Editing a nanobody against a CinA C-terminal domain-containing protein

The target is a CinA C-terminal domain-containing protein from Exobasidiales: MSYPTPELQPLLEEIGSLLNETGQTLAIAESTTGGLLSAALLSVNGAAGWYKGGAVLYTLDARSEYAGWTKEDVENYRGPTEGVASTLANGVKKRLNATLCIGEAGIAGPMSPSRRLPPGLTCLAIARDDGPPITKTVMTGVRDRIVNMHAFTEEALKLLHETLTKMKQGNAKL

The starting nanobody, numbered sequentially along its chain: QVQLQESGGGLVQAGGSLRLSCAASGSTISNLIVGWYRQAPGKQREFVAISLTFYTFSAGSVKGRFTISRDNAKNTVYLQMNSLEPEDTAVYYCNVQEGVDEYWGQGTQVTVSA

Here is the predicted structure of the unmutated complex.
Amino acid sequence: MSYPTPELQPLLEEIGSLLNETGQTLAIAESTTGGLLSAALLSVNGAAGWYKGGAVLYTLDARSEYAGWTKEDVENYRGPTEGVASTLANGVKKRLNATLCIGEAGIAGPMSPSRRLPPGLTCLAIARDDGPPITKTVMTGVRDRIVNMHAFTEEALKLLHETLTKMKQGNAKL
Amino acid sequence: QVQLQESGGGLVQAGGSLRLSCAASGSTISNLIVGWYRQAPGKQREFVAISLTFYTFSAGSVKGRFTISRDNAKNTVYLQMNSLEPEDTAVYYCNVQEGVDEYWGQGTQVTVSA
Repeated sequence: MSYPTPELQPLLEEIGSLLNETGQTLAIAESTTGGLLSAALLSVNGAAGWYKGGAVLYTLDARSEYAGWTKEDVENYRGPTEGVASTLANGVKKRLNATLCIGEAGIAGPMSPSRRLPPGLTCLAIARDDGPPITKTVMTGVRDRIVNMHAFTEEALKLLHETLTKMKQGNAKL
Repeated sequence: QVQLQESGGGLVQAGGSLRLSCAASGSTISNLIVGWYRQAPGKQREFVAISLTFYTFSAGSVKGRFTISRDNAKNTVYLQMNSLEPEDTAVYYCNVQEGVDEYWGQGTQVTVSA
């Protein structure tokens, strides 16, 4: 079994082409995807031209060390939100001096900290230079950890593709 | 708001095959997470298979025997069920996730005789 799958490869190649065409650079602030986002993106030939780096921010310690979370951020953390994904994306974007950063914070399962935060929930953000982060919340409806890691990765890549497509078309969001 | 209608269930002998269909209306499902679940009498509903946009996965109990697929032009999801066993007897439900909203069909009965 190969990763990324043959089905995912055309999307990844188009993302690389769009990054080159728009002049954007990309950083990755992933948590529950566990490195799958970076691995998928780095499979693209020519990624050195736009990939600035990434961090796997699964633990609060990693968020402090790699994403600039303060003691207050750690103390106030109550599980994944679009706000959390945005802060992770902004922190890594700043540290790597990228123009875009994907942030991801979710619950892959099978266990969850509460019924309000079920397995299959993820919050995504794309931090950017010229506007607030673009965010999305996804529910997969399944408890399977590996399926959820893949689903979260695909949803993040689709969100990035949509964002880049709009940037190419000159559709700036304020 | 997605409406889902399953079909293709029925009675089949062990070792046989069935293909379930789930027709969706009210929204396009091509970029949505779609899946199949089943519930046997007296048991909890359990995961069977899921189709992401670029990845499919089947539960361990049906891996290699059941395959989820879809025809985006027909806005329809399929479950190909091969090498059926009596333990596969259940009501099969189609599921669609749209963001944080979930949608379920009414179910179709599959009965596998020894």

All structures and outcomes here are computed predictions, untested by experiment.

Q: In the first round, how does the combination N31R, I50T, Y55H and G99R rate as a change to the nanobody's binding?

A: Very harmful, most likely. Originally, binder I50 rests against target V142 and V147, and binder Y55 against target H150, while the backbones of binder N31 and G99 hydrogen-bond to target K158 and M139. The variant cannot be placed reliably, and this round alone singles out no edit.

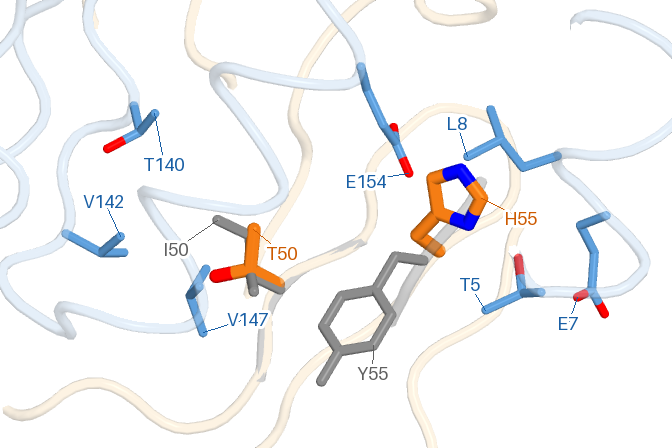
Y55H and I50T overlaid on the earlier pose near target V142, V147 and E154, with old side chains gray, new ones orange and target residues blue. In every panel, a dashed line is a polar contact in that particular model; a bond that most other predictions lack is treated as absent in the text.

Q: Is the T53V variant a poorer binder than the parent sequence, meaning the best design so far?

A: Yes, it is predicted to be much poorer. Binder T53, in CDR2, lies against target K158 and hydrogen-bonds to it. Valine has a similar shape but no hydroxyl, and no convincing complex emerges, suggesting that this bond matters.

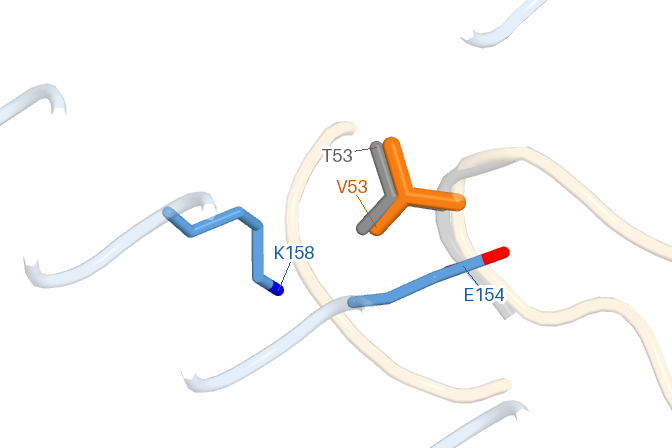
T53V beside target E154 and K158.

Q: Does T53E hurt or help binding?

A: It hurts badly in the prediction, leaving the binding position uncertain. Glutamate might pair with target K158, but the backbone of binder T53 bonds to target E154, so a longer, negative side chain may crowd or repel that acid.

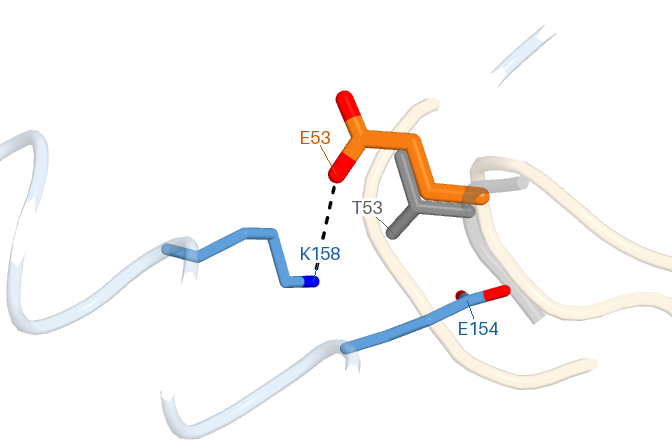
T53E with target E154 and K158.

Q: I only have budget for variants that improve binding. Does I50T qualify?

A: It doesn't; predicted binding falls steeply, with no dependable pose. Binder I50 covers target V142 and V147, and the smaller, more polar threonine probably makes a poor partner for this hydrophobic patch.

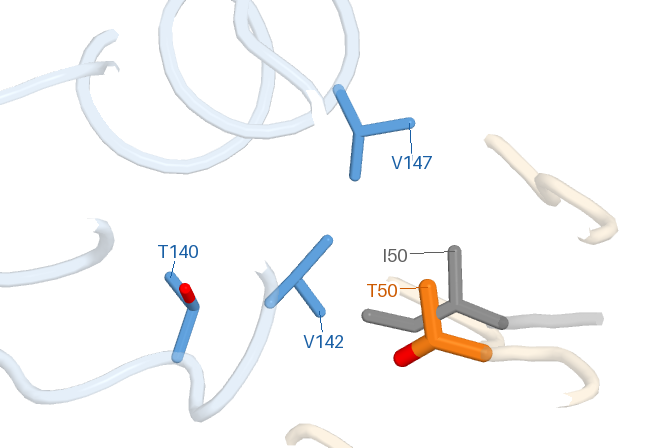
I50T facing target T140, V142 and V147.

Q: How does F54N rate as an edit?

A: Very harmful to binding, most likely. The ring of binder F54 nestles among target helix residues E7, L8, L11, E154 and K158. Small, polar asparagine presumably cannot fill that space, and the variant finds no clear placement.

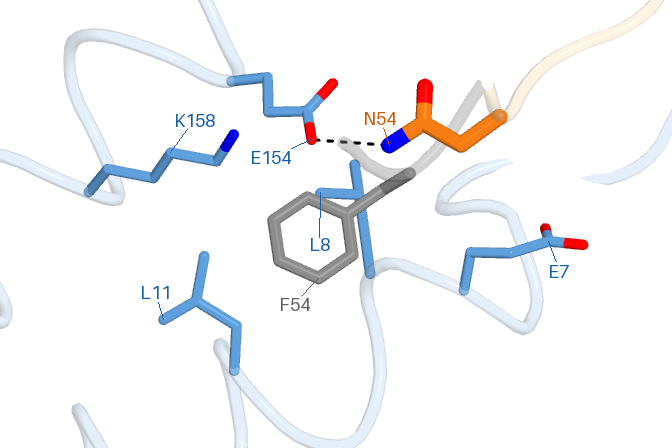
F54N among target E7, L8, L11, E154 and K158.

Q: Is the F54Q variant a poorer binder than the parent sequence?

A: Yes, far poorer as modelled, and its pose is unresolved. Glutamine reaches farther than asparagine, but length apparently cannot replace a ring's broad nonpolar face against target L8 and L11.

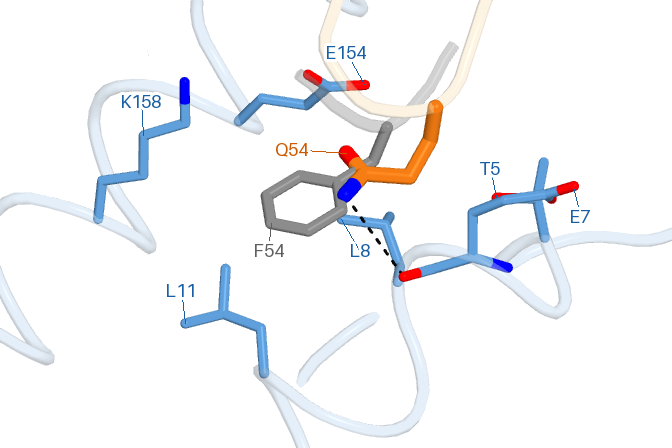
F54Q near target L8, L11, E154 and K158.

Q: Do I50V, T53N, F54E and G99Q together hurt or help?

A: They are predicted to hurt severely. The edits shorten the side chain facing the target valines, remove the hydroxyl beside target K158 and swap a ring for an acid near target E154. With no trustworthy complex to inspect, their effects and that of G99Q cannot be separated.

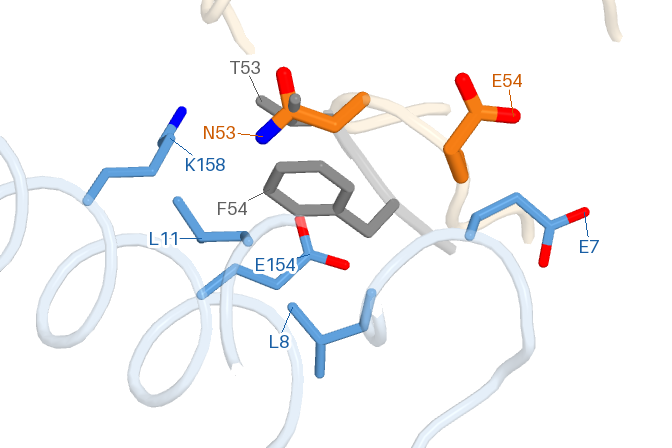
F54E and T53N overlaid on the earlier pose near target L8, L11, E154 and K158.

Q: My budget covers only improved binders. Does E102G qualify?

A: It qualifies; predicted binding goes up, and E102G enters the parent sequence. This CDR3 position has no lasting target contact before or after. Nearby, binder Q97 gains a hydrogen bond to the backbone of target M139, while binder V100 loses contact with that methionine. Glycine may let the loop settle differently, though the contacts offer no direct explanation.

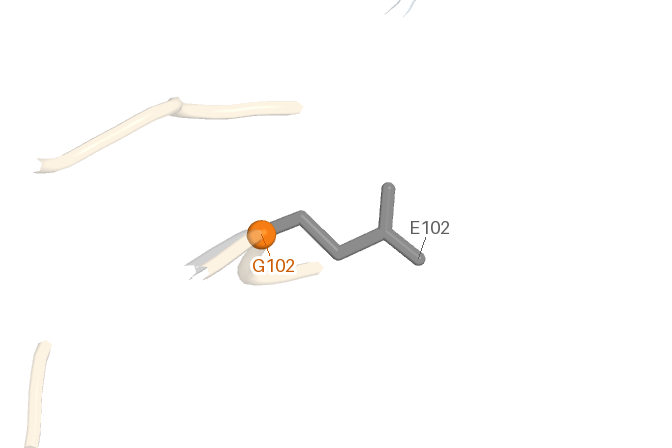
E102G, with no target residue close enough to draw.

Q: How would you rate Y55L?

A: Beneficial to binding, most likely, and it is carried forward. In the parent sequence, binder Y55 touches target T5, L8, H150 and E154. Leucine keeps the packing against T5 and H150 and the backbone bond to E154. A smaller hydrophobic group may fit more comfortably, but the contacts alone do not explain the gain.

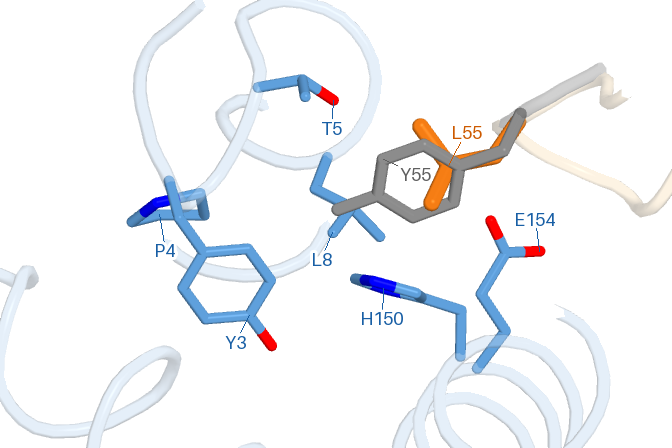
Y55L beside target T5, L8, H150 and E154.

Q: Is the Q97R variant a poorer binder than the parent sequence?

A: No, it is predicted to be about equivalent, and it is not kept. Arginine preserves the bond to the target M139 backbone, while its packing shifts from target T140 and G141 to M139 and T140. The added charge appears to find no partner.

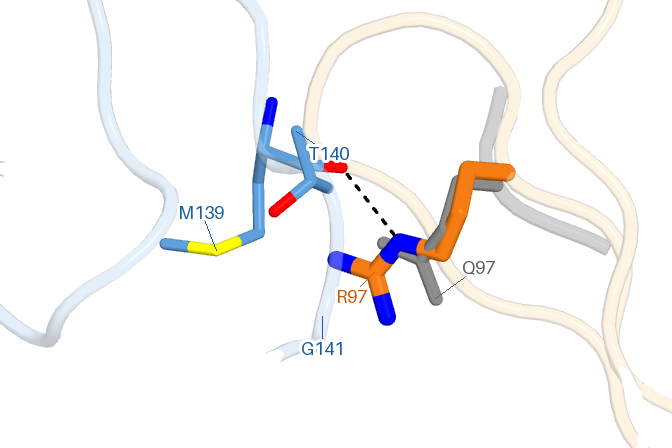
Q97R alongside target M139, T140 and G141.

Q: Does F54Y hurt or help binding?

A: Neither, by prediction, so the parent sequence stands. Tyrosine meets the same target residues as phenylalanine and retains the backbone bond to target E154. The ring seems to do the work, with the hydroxyl simply tolerated.

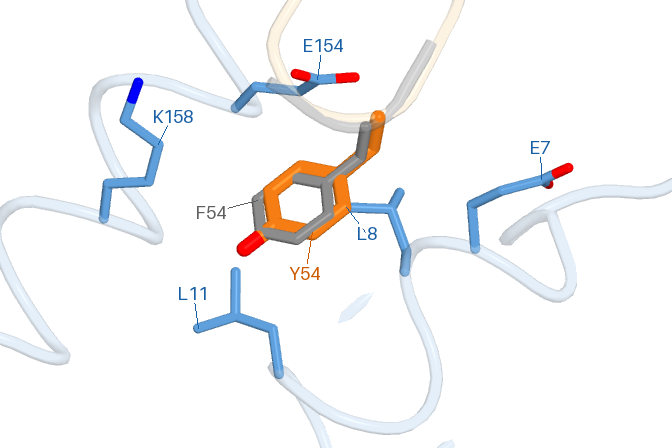
F54Y among target E7, L8, L11, E154 and K158.

Q: I can only pay for variants that bind better. Does F54K qualify?

A: It doesn't; computed binding drops sharply. Lysine still reaches target E7, L8 and E154 but loses L11 and K158, and binder L52 parts from target H150. The nearby acids apparently cannot compensate for the missing ring.

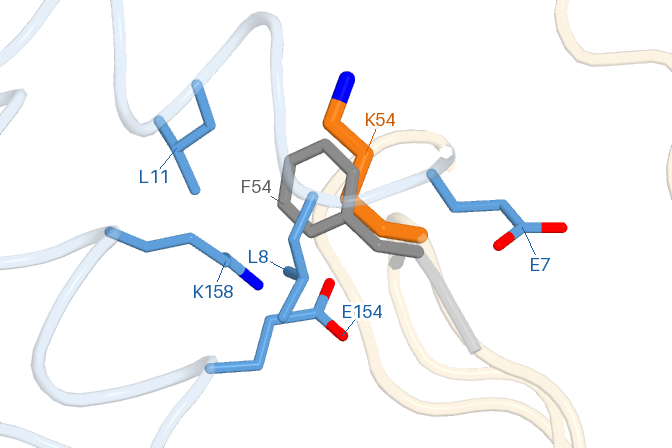
F54K with target E7, L8, L11, E154 and K158.

Q: How do I33L, I50E, L52G and G99P rate together?

A: Very harmful to binding, most likely, and no credible pose results. I50E puts a charge where target V142 and V147 meet the binder, while proline removes a backbone NH that binder G99 may use to bond with target M139. Either could be costly, but no edit is isolated here.

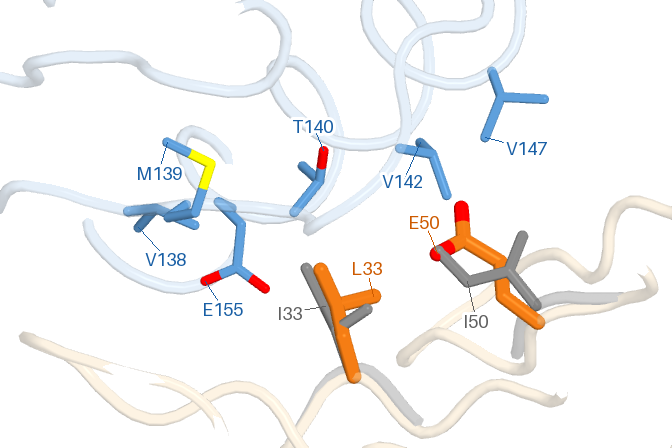
I50E and I33L overlaid on the earlier pose near target T140, V142 and V147.

Q: Is the I33Y variant a poorer binder than the parent sequence?

A: Yes, it is expected to be much poorer. This CDR1 tyrosine keeps the contact with target T140, reaches target A151 and hydrogen-bonds to target E155, while binder V100 regains target M139. However, binder N31, Y37 and F47 lose their respective holds on target K158, G141 and V142. The bulky ring may lever the surfaces apart.

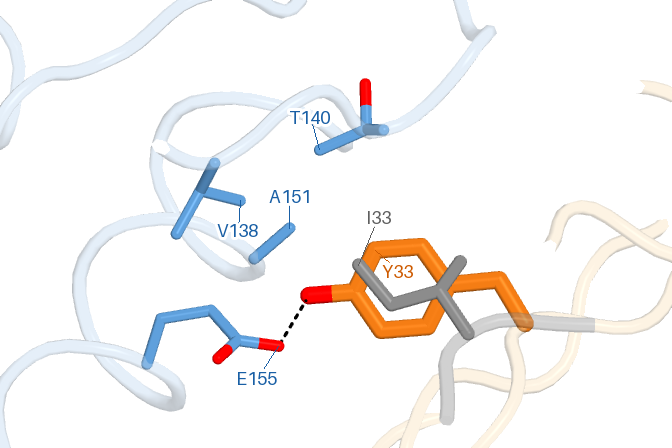
I33Y near target V138, T140, A151 and E155.

Q: Does F57I hurt or help?

A: It greatly hurts predicted binding. Binder F57 spans target V147 and H150, whereas isoleucine reaches only V147, and binder L52 also loses H150. A branched side chain probably cannot cover this helix as the flat ring does.

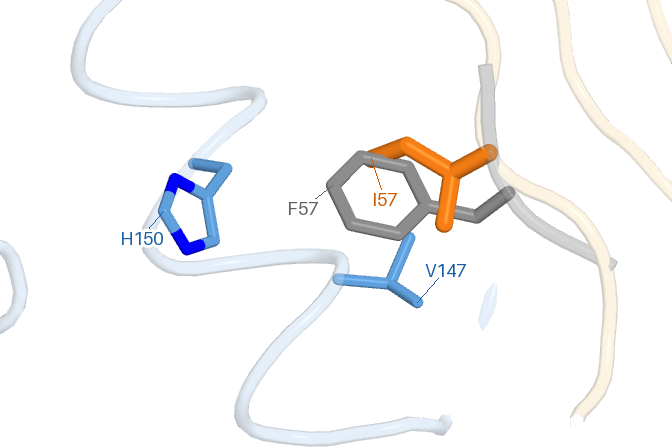
F57I beside target V147 and H150.

Q: With budget only for improvements, does the combination L32K, L52G, F54Y and Q97R qualify?

A: It qualifies; predicted binding rises, and all four edits join the parent sequence. Binder position 32 makes no persistent contact either way. Binder L52 lay against target H150, A151 and E154, while glycine only grazes E154. Binder Y54 loses target E7, and binder R97 trades packing on target G141 for M139. Elsewhere, binder L55 moves from target T5 and H150 to L8, and binder G99 loses its bond to target M139.

F54Y and Q97R were each neutral alone, which hints at L32K, L52G or a joint effect. Glycine might let CDR2 reseat, but the contacts leave the gain unexplained.

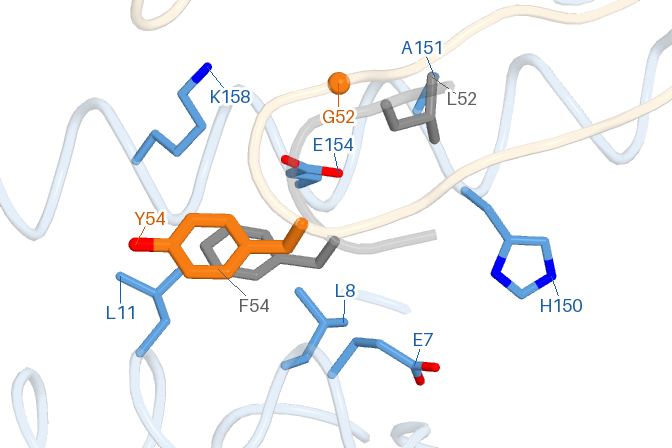
F54Y and L52G near target L8, L11, H150, A151 and E154.

Q: How do I33F, I50F, T53S and F57Y rate as a set?

A: Very harmful to binding, most likely, so the parent sequence stays. Both new phenylalanines touch more of the target, binder S53 keeps threonine's bonds, and binder L55 regains target H150. Yet binder Y57, N31 and V100 lose target H150, K158 and T137, respectively. Extra bulk may displace the binder, as suspected with I33Y, though this round cannot assign blame.

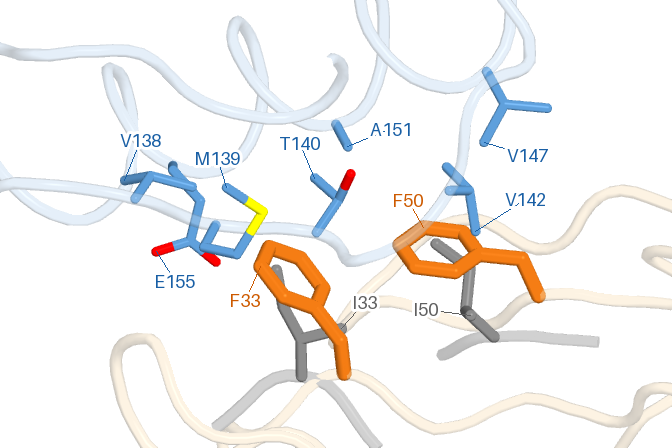
I33F and I50F facing target M139, T140, V142, V147 and E155.

The best design overall carries L32K, L52G, F54Y, Y55L, Q97R and E102G. It has a confidently modelled interface and is predicted to bind far better than the starting nanobody.

Its sequence is: QVQLQESGGGLVQAGGSLRLSCAASGSTISNKIVGWYRQAPGKQREFVAISGTYLTFSAGSVKGRFTISRDNAKNTVYLQMNSLEPEDTAVYYCNVREGVDGYWGQGTQVTVSA

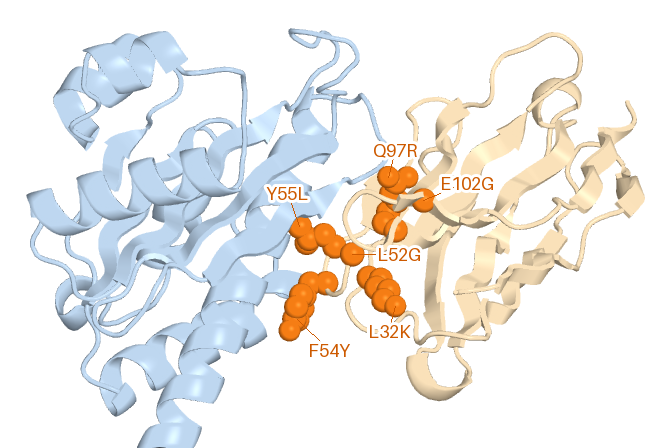
The final complex, with the target pale blue, the binder pale orange and side chains that differ from the start as orange spheres.

What does this target want from a binder? The predictions favor a CDR2 that lays hydrophobic side chains against the target helices while the backbone of binder residues 53 to 55 bonds to target E154. Binder position 54 does best with phenylalanine or tyrosine against target L8 and L11, and position 53 with threonine bonding to target K158. Leucine is preferred to tyrosine at binder 55, while binder I50 and F57 cover target V142, V147 and H150 between them.

Along target residues 137 to 142, the predictions favor keeping binder I33 on target T140, the framework contacts of binder Y37 and F47, and glutamine or arginine at binder 97 bonding to the target M139 backbone. They also favor glycine at binder 102, away from the interface. They disfavor polar replacements at binder 50, valine or glutamate at 53, loss of the ring at 54 or 57, and a bulky ring at 33, where new contacts come with losses elsewhere.